# Substitutions in a minibinder against a GNAT family acetyltransferase

The target is a GNAT family acetyltransferase from Actinomycetota, possibly one domain of a larger protein.

Target sequence: MELNQVDPESPDARRCLAAYVCELNRRAPRRGFDPRQGATAEPHEVRPPHGAFVVAYLDGEAVGCGAVKHHPQHVSDIKRMWVAEAARGQGLGRRLLAHLEDLAREHGSTHVRLETNDVLREAIALYRSAGYLEVDRFNAEPFADRWFAKPLDPPPLAAIVPEP

Starting binder, 84 residues: NKEIEKMKILIKIMKILIKMMKKLPVDSEEFEEALETLNIAINAFFELFANNKNVSDETLKEFDEALKEYSELLDEYEEVKAKQ

Predicted starting complex, target first:
């Protein structure tokens, strides 16, 4: 398995987002999820240095994705977590999540947050097993109905540098 | 190829529905029916796109334009429904 940072508007990123919304609709066909969940929204927010978009590859095939968005005050949001059904049960979701957390740590974040939907039960189980705790809503994402957060390692003291 | 032609047909259907919806009252049954059909067409496009690496940039640009118009119509619909 390879994890590659890609442009959020690249073909592989866009195909992963399309698969993500298709899965939402398969799980709750009468729910009528907003199909805009299958498109790139605010791509600048998930490009360096503001964030990243990552695709997971298995034997050259894109089988999962996730993004990280960095906020002021040492917080990053993880978004658009998806793993193809055929690739589940191999720990790919955990590896992808850990990679996005590492990107947040490298940016200097002390906390990560994420939102998801209740229909994505495997993702909720993953987040809980990875030490995320459920928290109150922190954004207005219309598809989301569950919110989670986790502290990361504290930043090094050397990162506190006085302004001249 | 056959899947790419289906994707192009879906975009044509989206464009026809969007033009029709712009002439309908946002709170009408016809608008809601068209909105539901448009949602189905968009999701069918996404399913074909997720499984096809050879979609042209022009096809994707046409889809993106239609999706933006869908988004604007959906925002209007939700605003009207929130006042009811």

The binder sits on the target mainly through its second and third helices. On helix 2, N39, I42 and F46 gather around target P35, N43 hydrogen-bonds to target N25, and F46, F49 and A50 cover the target helix running through R14, A18 and V21. Loop residue K53 forms a salt bridge with target E61. On helix 3, D64 and D75 pair with target R14 and R36, respectively.

All structures and binding outcomes here are computed, and none has been measured. Each candidate is built on the incumbent, the best design so far.

## K to Q at position 53, D to E at position 64

This candidate is predicted to bind far more weakly than the starting design. Neutral glutamine cannot reproduce K53's salt bridge to target E61, while glutamate lengthens the acid facing target R14. No reliable pose emerges, so either could be responsible.

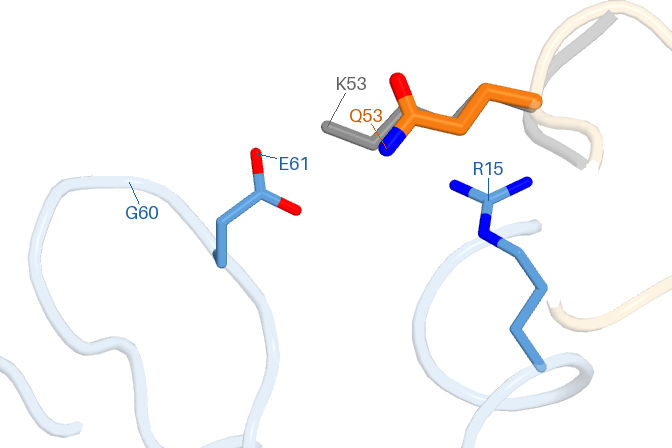
K to Q at position 53, overlaid on the earlier pose near target R15 and E61, with the old side chain gray, the new one orange and target residues blue. Each close-up shows one of several predicted models, with close polar atoms joined by dashes; some don't hold up in repeat predictions, and the text doesn't count them.

## A to F at position 50, K to E at position 53

Carrying F50 and E53, the binder is expected to attach much less firmly. A50 lies against target A18 and A19, probably leaving little room for a ring, and E53 would bring negative charge toward target E61. Both explanations are inferences, since the complex cannot be modelled confidently.

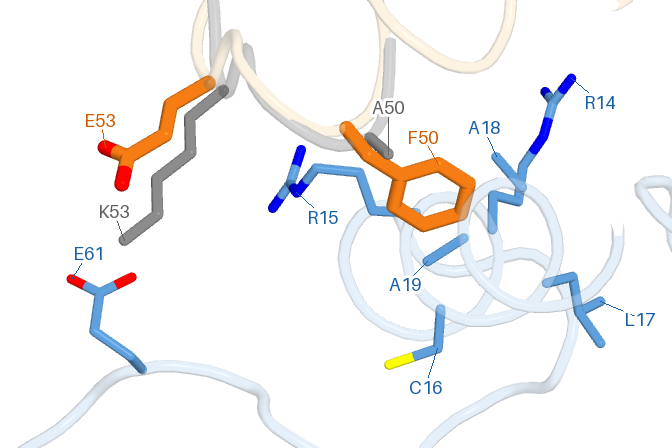
A to F at position 50 and K to E at position 53, overlaid near target R15, A18, A19 and E61.

## L to V at position 60, L to M at position 67

With V60 and M67 present, the predicted hold loosens sharply. In the incumbent, L60 rests against target R14 and L67 only grazes target A39. Valine is shorter and less suited to a helix, but with no trustworthy pose, the size of the loss is unexplained.

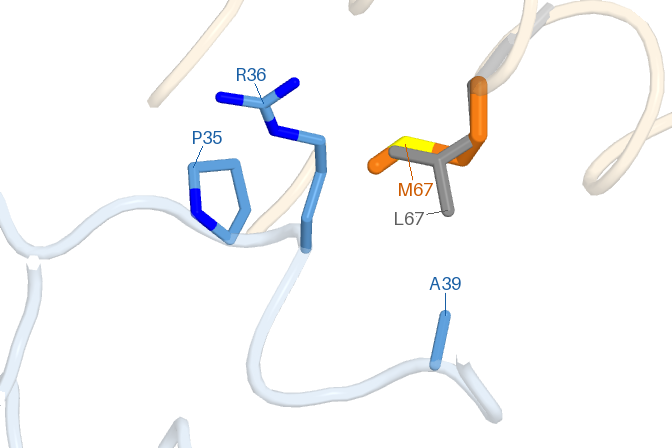
L to M at position 67, overlaid near target P35, R36 and A39.

## N to D at position 43, Y to I at position 70

In terms of predicted binding, this pair is a large step backward. Aspartate puts a charge where N43 hydrogen-bonds to target N25, and isoleucine removes a ring from target P35. Either might hurt, and the candidate finds no dependable placement.

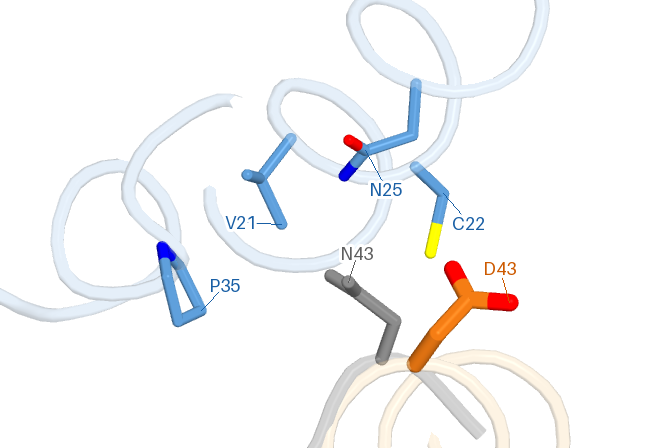
N to D at position 43, overlaid near target V21, N25 and P35.

## N to F at position 43, L to F at position 67

One would expect this candidate to bind more tightly than the incumbent. F43 trades the hydrogen bond to target N25 for contact with target V21, N25, F33 and P35. Where leucine merely brushed target A39, F67 lies against it and reaches P35 and R36.

Binder Y70 and L74 also settle against target R36, although S71 loses its hold there and E78 comes near the like-charged target D34. Burying more nonpolar surface around target P35 plausibly outweighs those costs, though neither ring is tested alone. Both substitutions carry forward in the new incumbent.

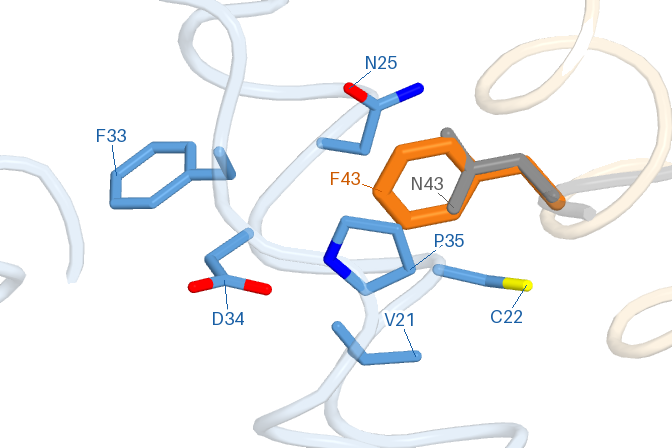
N to F at position 43, with target V21, N25, F33 and P35.

## E to N at position 47, E to V at position 78

Against the new incumbent, this candidate is predicted to bind far more weakly. E47 pairs with target R26 and E78 with target R36, and neither replacement is charged. No convincing pose results, suggesting that these salt bridges together matter more than relieving repulsion from target D34.

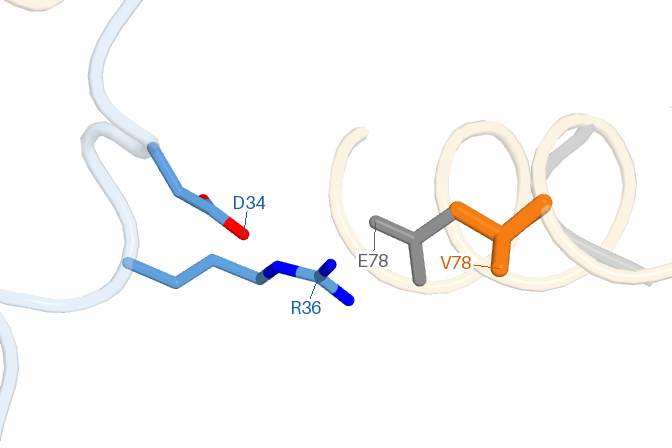
E to V at position 78, overlaid near target D34 and R36.

## I to D at position 40, F to M at position 46

Carrying D40 and M46, the binder is expected to attach more firmly. I40 has no consistent target contact, whereas D40 forms a salt bridge with target R31. The slimmer M46 keeps target A18 and V21 but gives up the ring's contact with P35 and G38.

Elsewhere, N39 hydrogen-bonds to the backbone of target F33, F49 reaches target A18, and S71 regains its bond to target R36, while F67 and Y70 lose some contact. The added charge pair and a closer fit could both contribute. This candidate becomes the incumbent, and both substitutions carry forward.

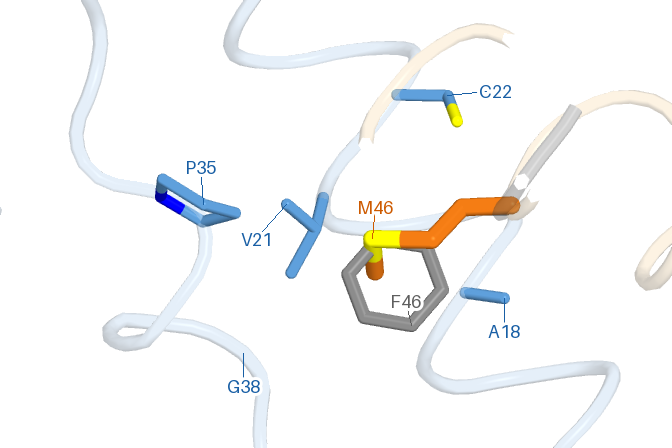
F to M at position 46, with target A18, V21, P35 and G38.

## K to N at position 53, S to P at position 71

With N53 and P71 present, the modelled hold loosens greatly. Asparagine loses the salt bridge to target E61 and hardly reaches target R15. Proline still touches target R36 but loses serine's hydrogen bonds, and may distort helix 3, since L74 and E78 also let go of that arginine.

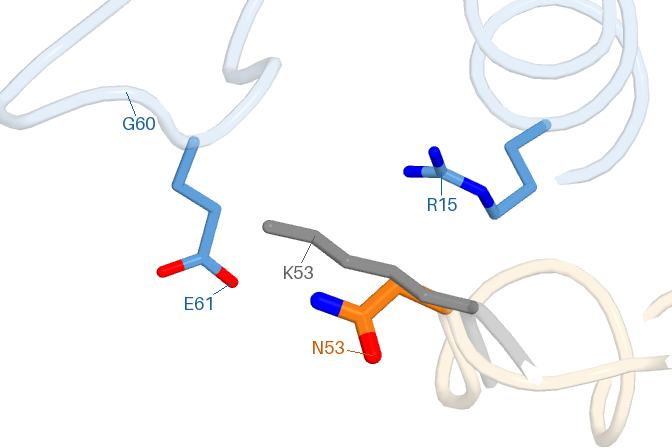
K to N at position 53, with target R15, G60 and E61.

## D to Y at position 40, M to W at position 46

For predicted binding, these substitutions are a major setback. Tyrosine cannot keep the salt bridge to target R31, and tryptophan's double ring may be too broad for the space beside target A18 and V21. The placement is too uncertain to separate the two effects.

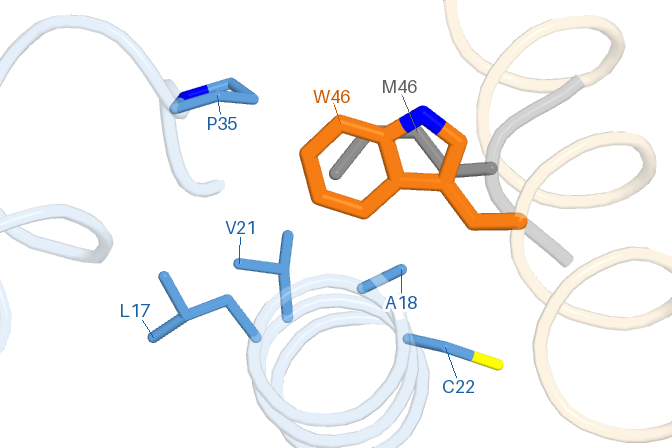
M to W at position 46, near target A18, V21 and P35.

## I to K at position 42, N to Y at position 52

One would expect much weaker binding from this candidate. Position 52 only skims target R15 with either side chain, but K42 abandons isoleucine's contact with target P35. F67 also leaves target P35 and R36, and N39 loses its bond to the target backbone. A charged side chain probably suits this nonpolar cluster poorly.

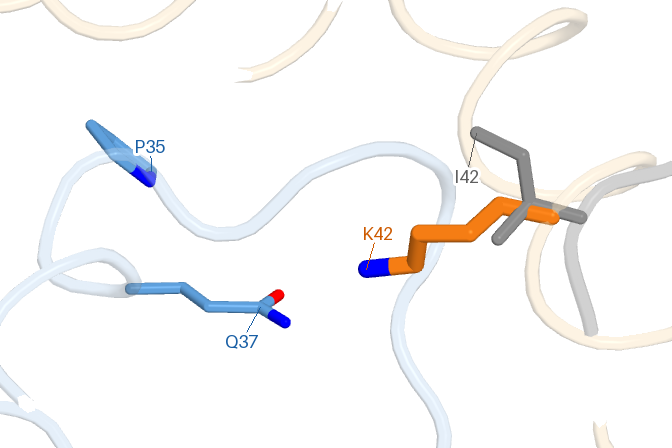
I to K at position 42, with target P35 and Q37.

## K to R at position 53, D to E at position 64

Compared with the incumbent, this candidate is predicted to bind far more weakly. E64 preserves the salt bridge to target R14. R53 gains a backbone hydrogen bond with target R15, but sits close to that residue's positive charge and no longer pairs with target E61. Position 53 is therefore the likelier culprit: keeping a charge does not guarantee keeping its partner.

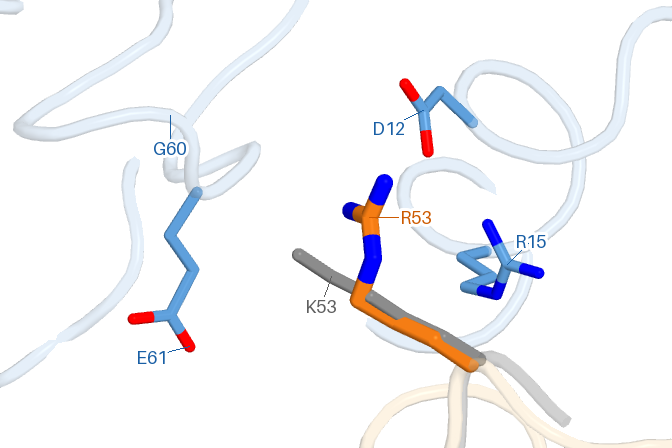
K to R at position 53, with target R15 and E61.

## F to L at position 43, F to Y at position 49

Carrying L43 and Y49, the binder is expected to attach far less firmly. Leucine offers less surface to the patch spanning target V21, C22, N25, F33 and P35, while tyrosine adds a hydroxyl to the ring lying against target R14, R15 and A18. With no credible pose, neither can be singled out.

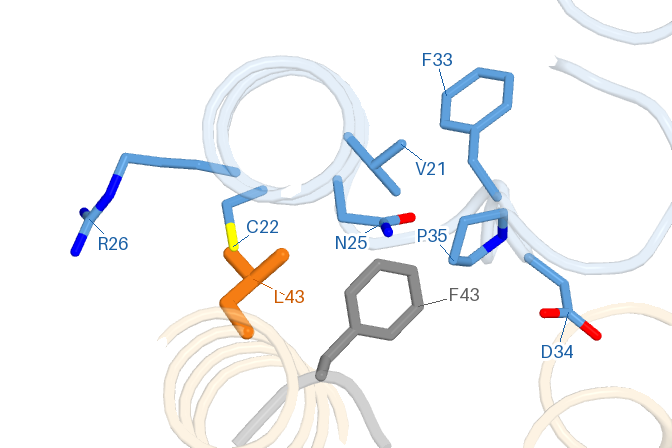
F to L at position 43, overlaid near target V21, N25, F33 and P35.

## K to V at position 53, S to T at position 71

Once V53 and T71 are in place, the predicted hold slackens considerably. Valine scarcely meets target R15 and cannot pair with target E61. Threonine touches target R36 without serine's hydrogen bonds. N39 and F43 also lose target F33, and F49 loses target A18, suggesting that helix 2 sits less snugly.

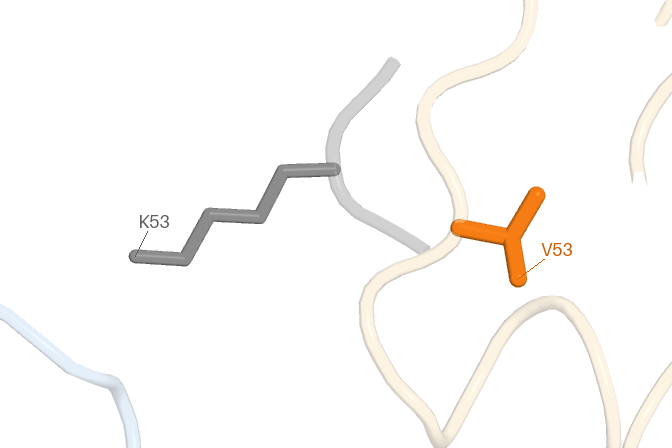
K to V at position 53, with the old binder overlaid on the new pose.

## N to K at position 51, L to Q at position 74

In terms of predicted binding, this pair is neither a clear gain nor a clear loss. Position 51 makes no lasting target contact either way, and Q74 lies against target R36 as leucine does, so both positions seem tolerant. Nearby gains and losses appear to cancel, and the incumbent stays.

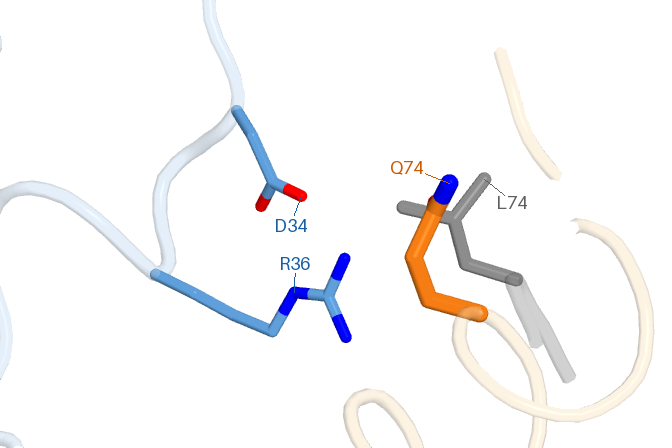
L to Q at position 74, with target D34 and R36.

## D to P at position 64, E to A at position 78

One would expect this candidate to bind much more weakly. It removes the acids that pair with target R14 and R36, and puts a proline inside helix 3. The modelled binder adopts a different pose, with P64 at target V135 and D136 and A78 at target P72. These contacts likely reflect loss of the original fit.

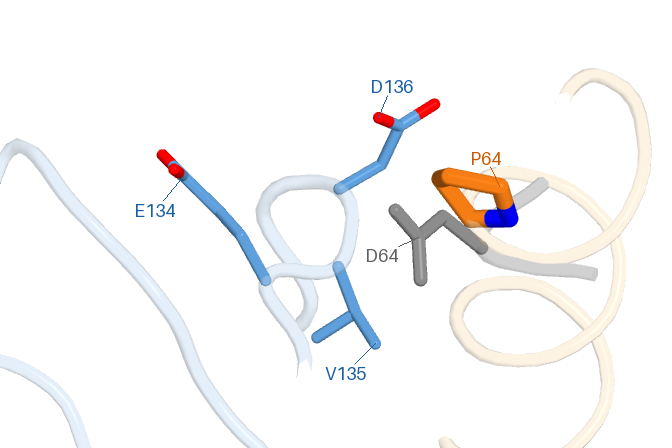
D to P at position 64 near target E134, V135 and D136, with the old binder overlaid on the new pose.

## A to W at position 50, S to G at position 71

Next to the incumbent, this candidate is predicted to be a far weaker binder. As with phenylalanine earlier, a large ring at position 50 probably crowds target A18 and A19. Glycine also removes the hydroxyl that bonds to target R36 and may loosen helix 3. No pose is secure enough to confirm either idea.

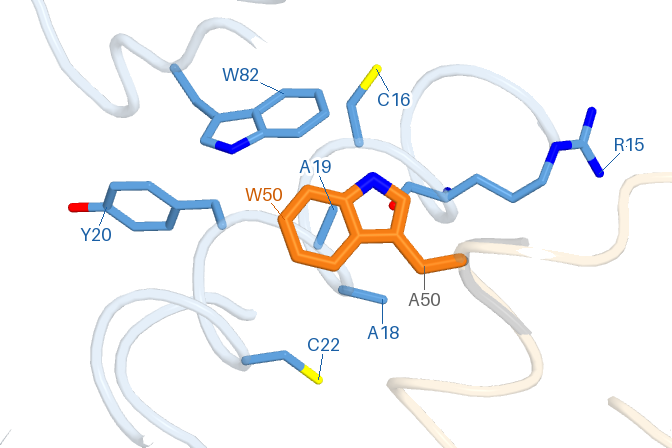
A to W at position 50, overlaid near target R15, A18 and A19.

## D to R at position 40, E to Q at position 47

Carrying R40 and Q47, the binder is expected to attach much less firmly. R40 has no stable contact in place of the salt bridge to target R31, and Q47 only brushes target C22 and R26, losing its charge pairing with the latter. Contacts with target F33 fade too. This arginine-rich edge appears to prefer acids.

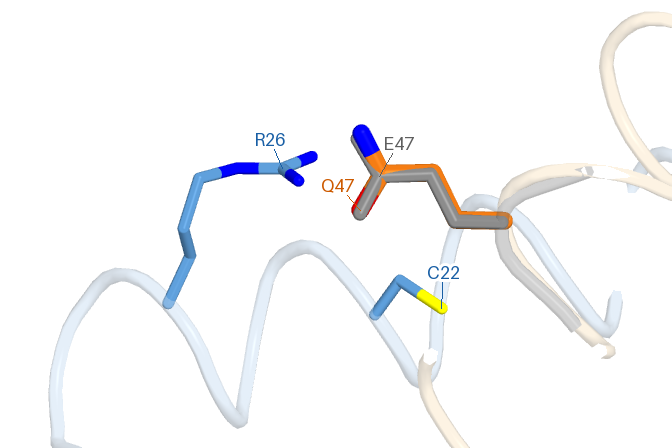
E to Q at position 47, with target C22 and R26.

## M to Y at position 46, S to W at position 71

With Y46 and W71 present, the predicted hold stays about the same. Tyrosine keeps target A18 and V21, adds P35 and G38, and hydrogen-bonds to the P35 backbone. Tryptophan swaps serine's hydrogen bonds for contact with target R36 and A41. Meanwhile, N39 loses its bond to target F33, and F49 and A50 leave target A18. The exchanges apparently balance, and the incumbent stays.

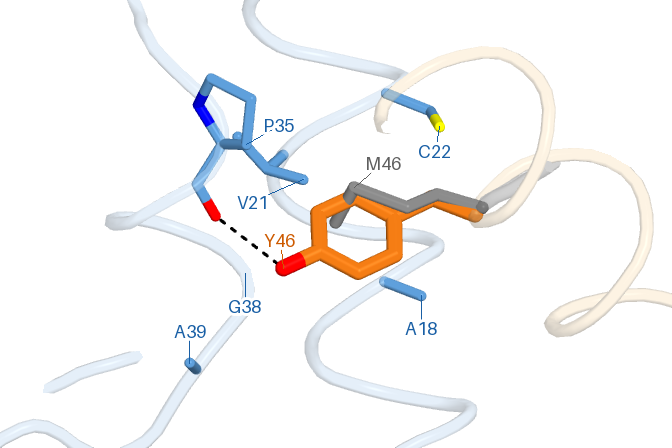
M to Y at position 46, with target A18, V21, P35 and G38.

## What this target wants from a binder

The best design combines I to D at position 40, N to F at position 43, F to M at position 46 and L to F at position 67. It has a confidently modelled interface and is predicted to bind far better than the start.

Final sequence: NKEIEKMKILIKIMKILIKMMKKLPVDSEEFEEALETLNDAIFAFMELFANNKNVSDETLKEFDEAFKEYSELLDEYEEVKAKQ

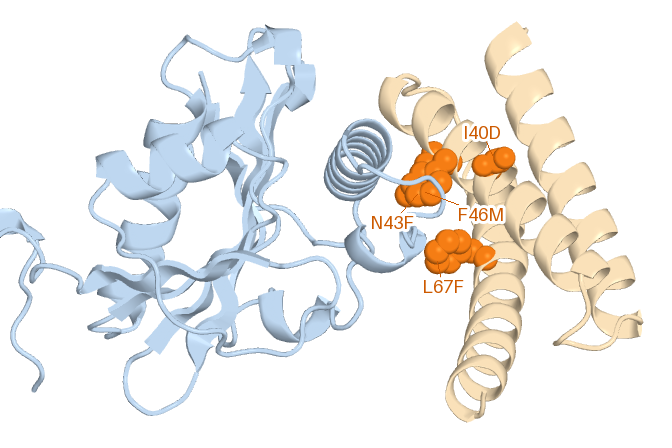
The final complex, with the target pale blue, the binder pale orange and side chains that differ from the start as orange spheres.

Because substitutions come in pairs, preferences at single positions remain inferences. The predictions favor a nonpolar core around target P35, built from binder I42, F43, F67 and Y70. Along the target helix bearing A18, they favor M46, F49 and a small residue at position 50. Tyrosine also appears acceptable at position 46.

Around that core, they favor acids facing the target's arginines: D40 for R31, E47 for R26, D64 for R14, and D75 and E78 for R36. Binder K53 supplies the opposite charge for target E61, and every candidate replacing it fares much worse, even with arginine.

Positions 51 and 74 look more forgiving, and serine's hydrogen bonds at position 71 seem replaceable when tryptophan supplies other contacts. The predictions argue against bulk at position 50, charge in the nonpolar core, proline in helix 3, and neutralizing or reversing the surrounding salt bridges.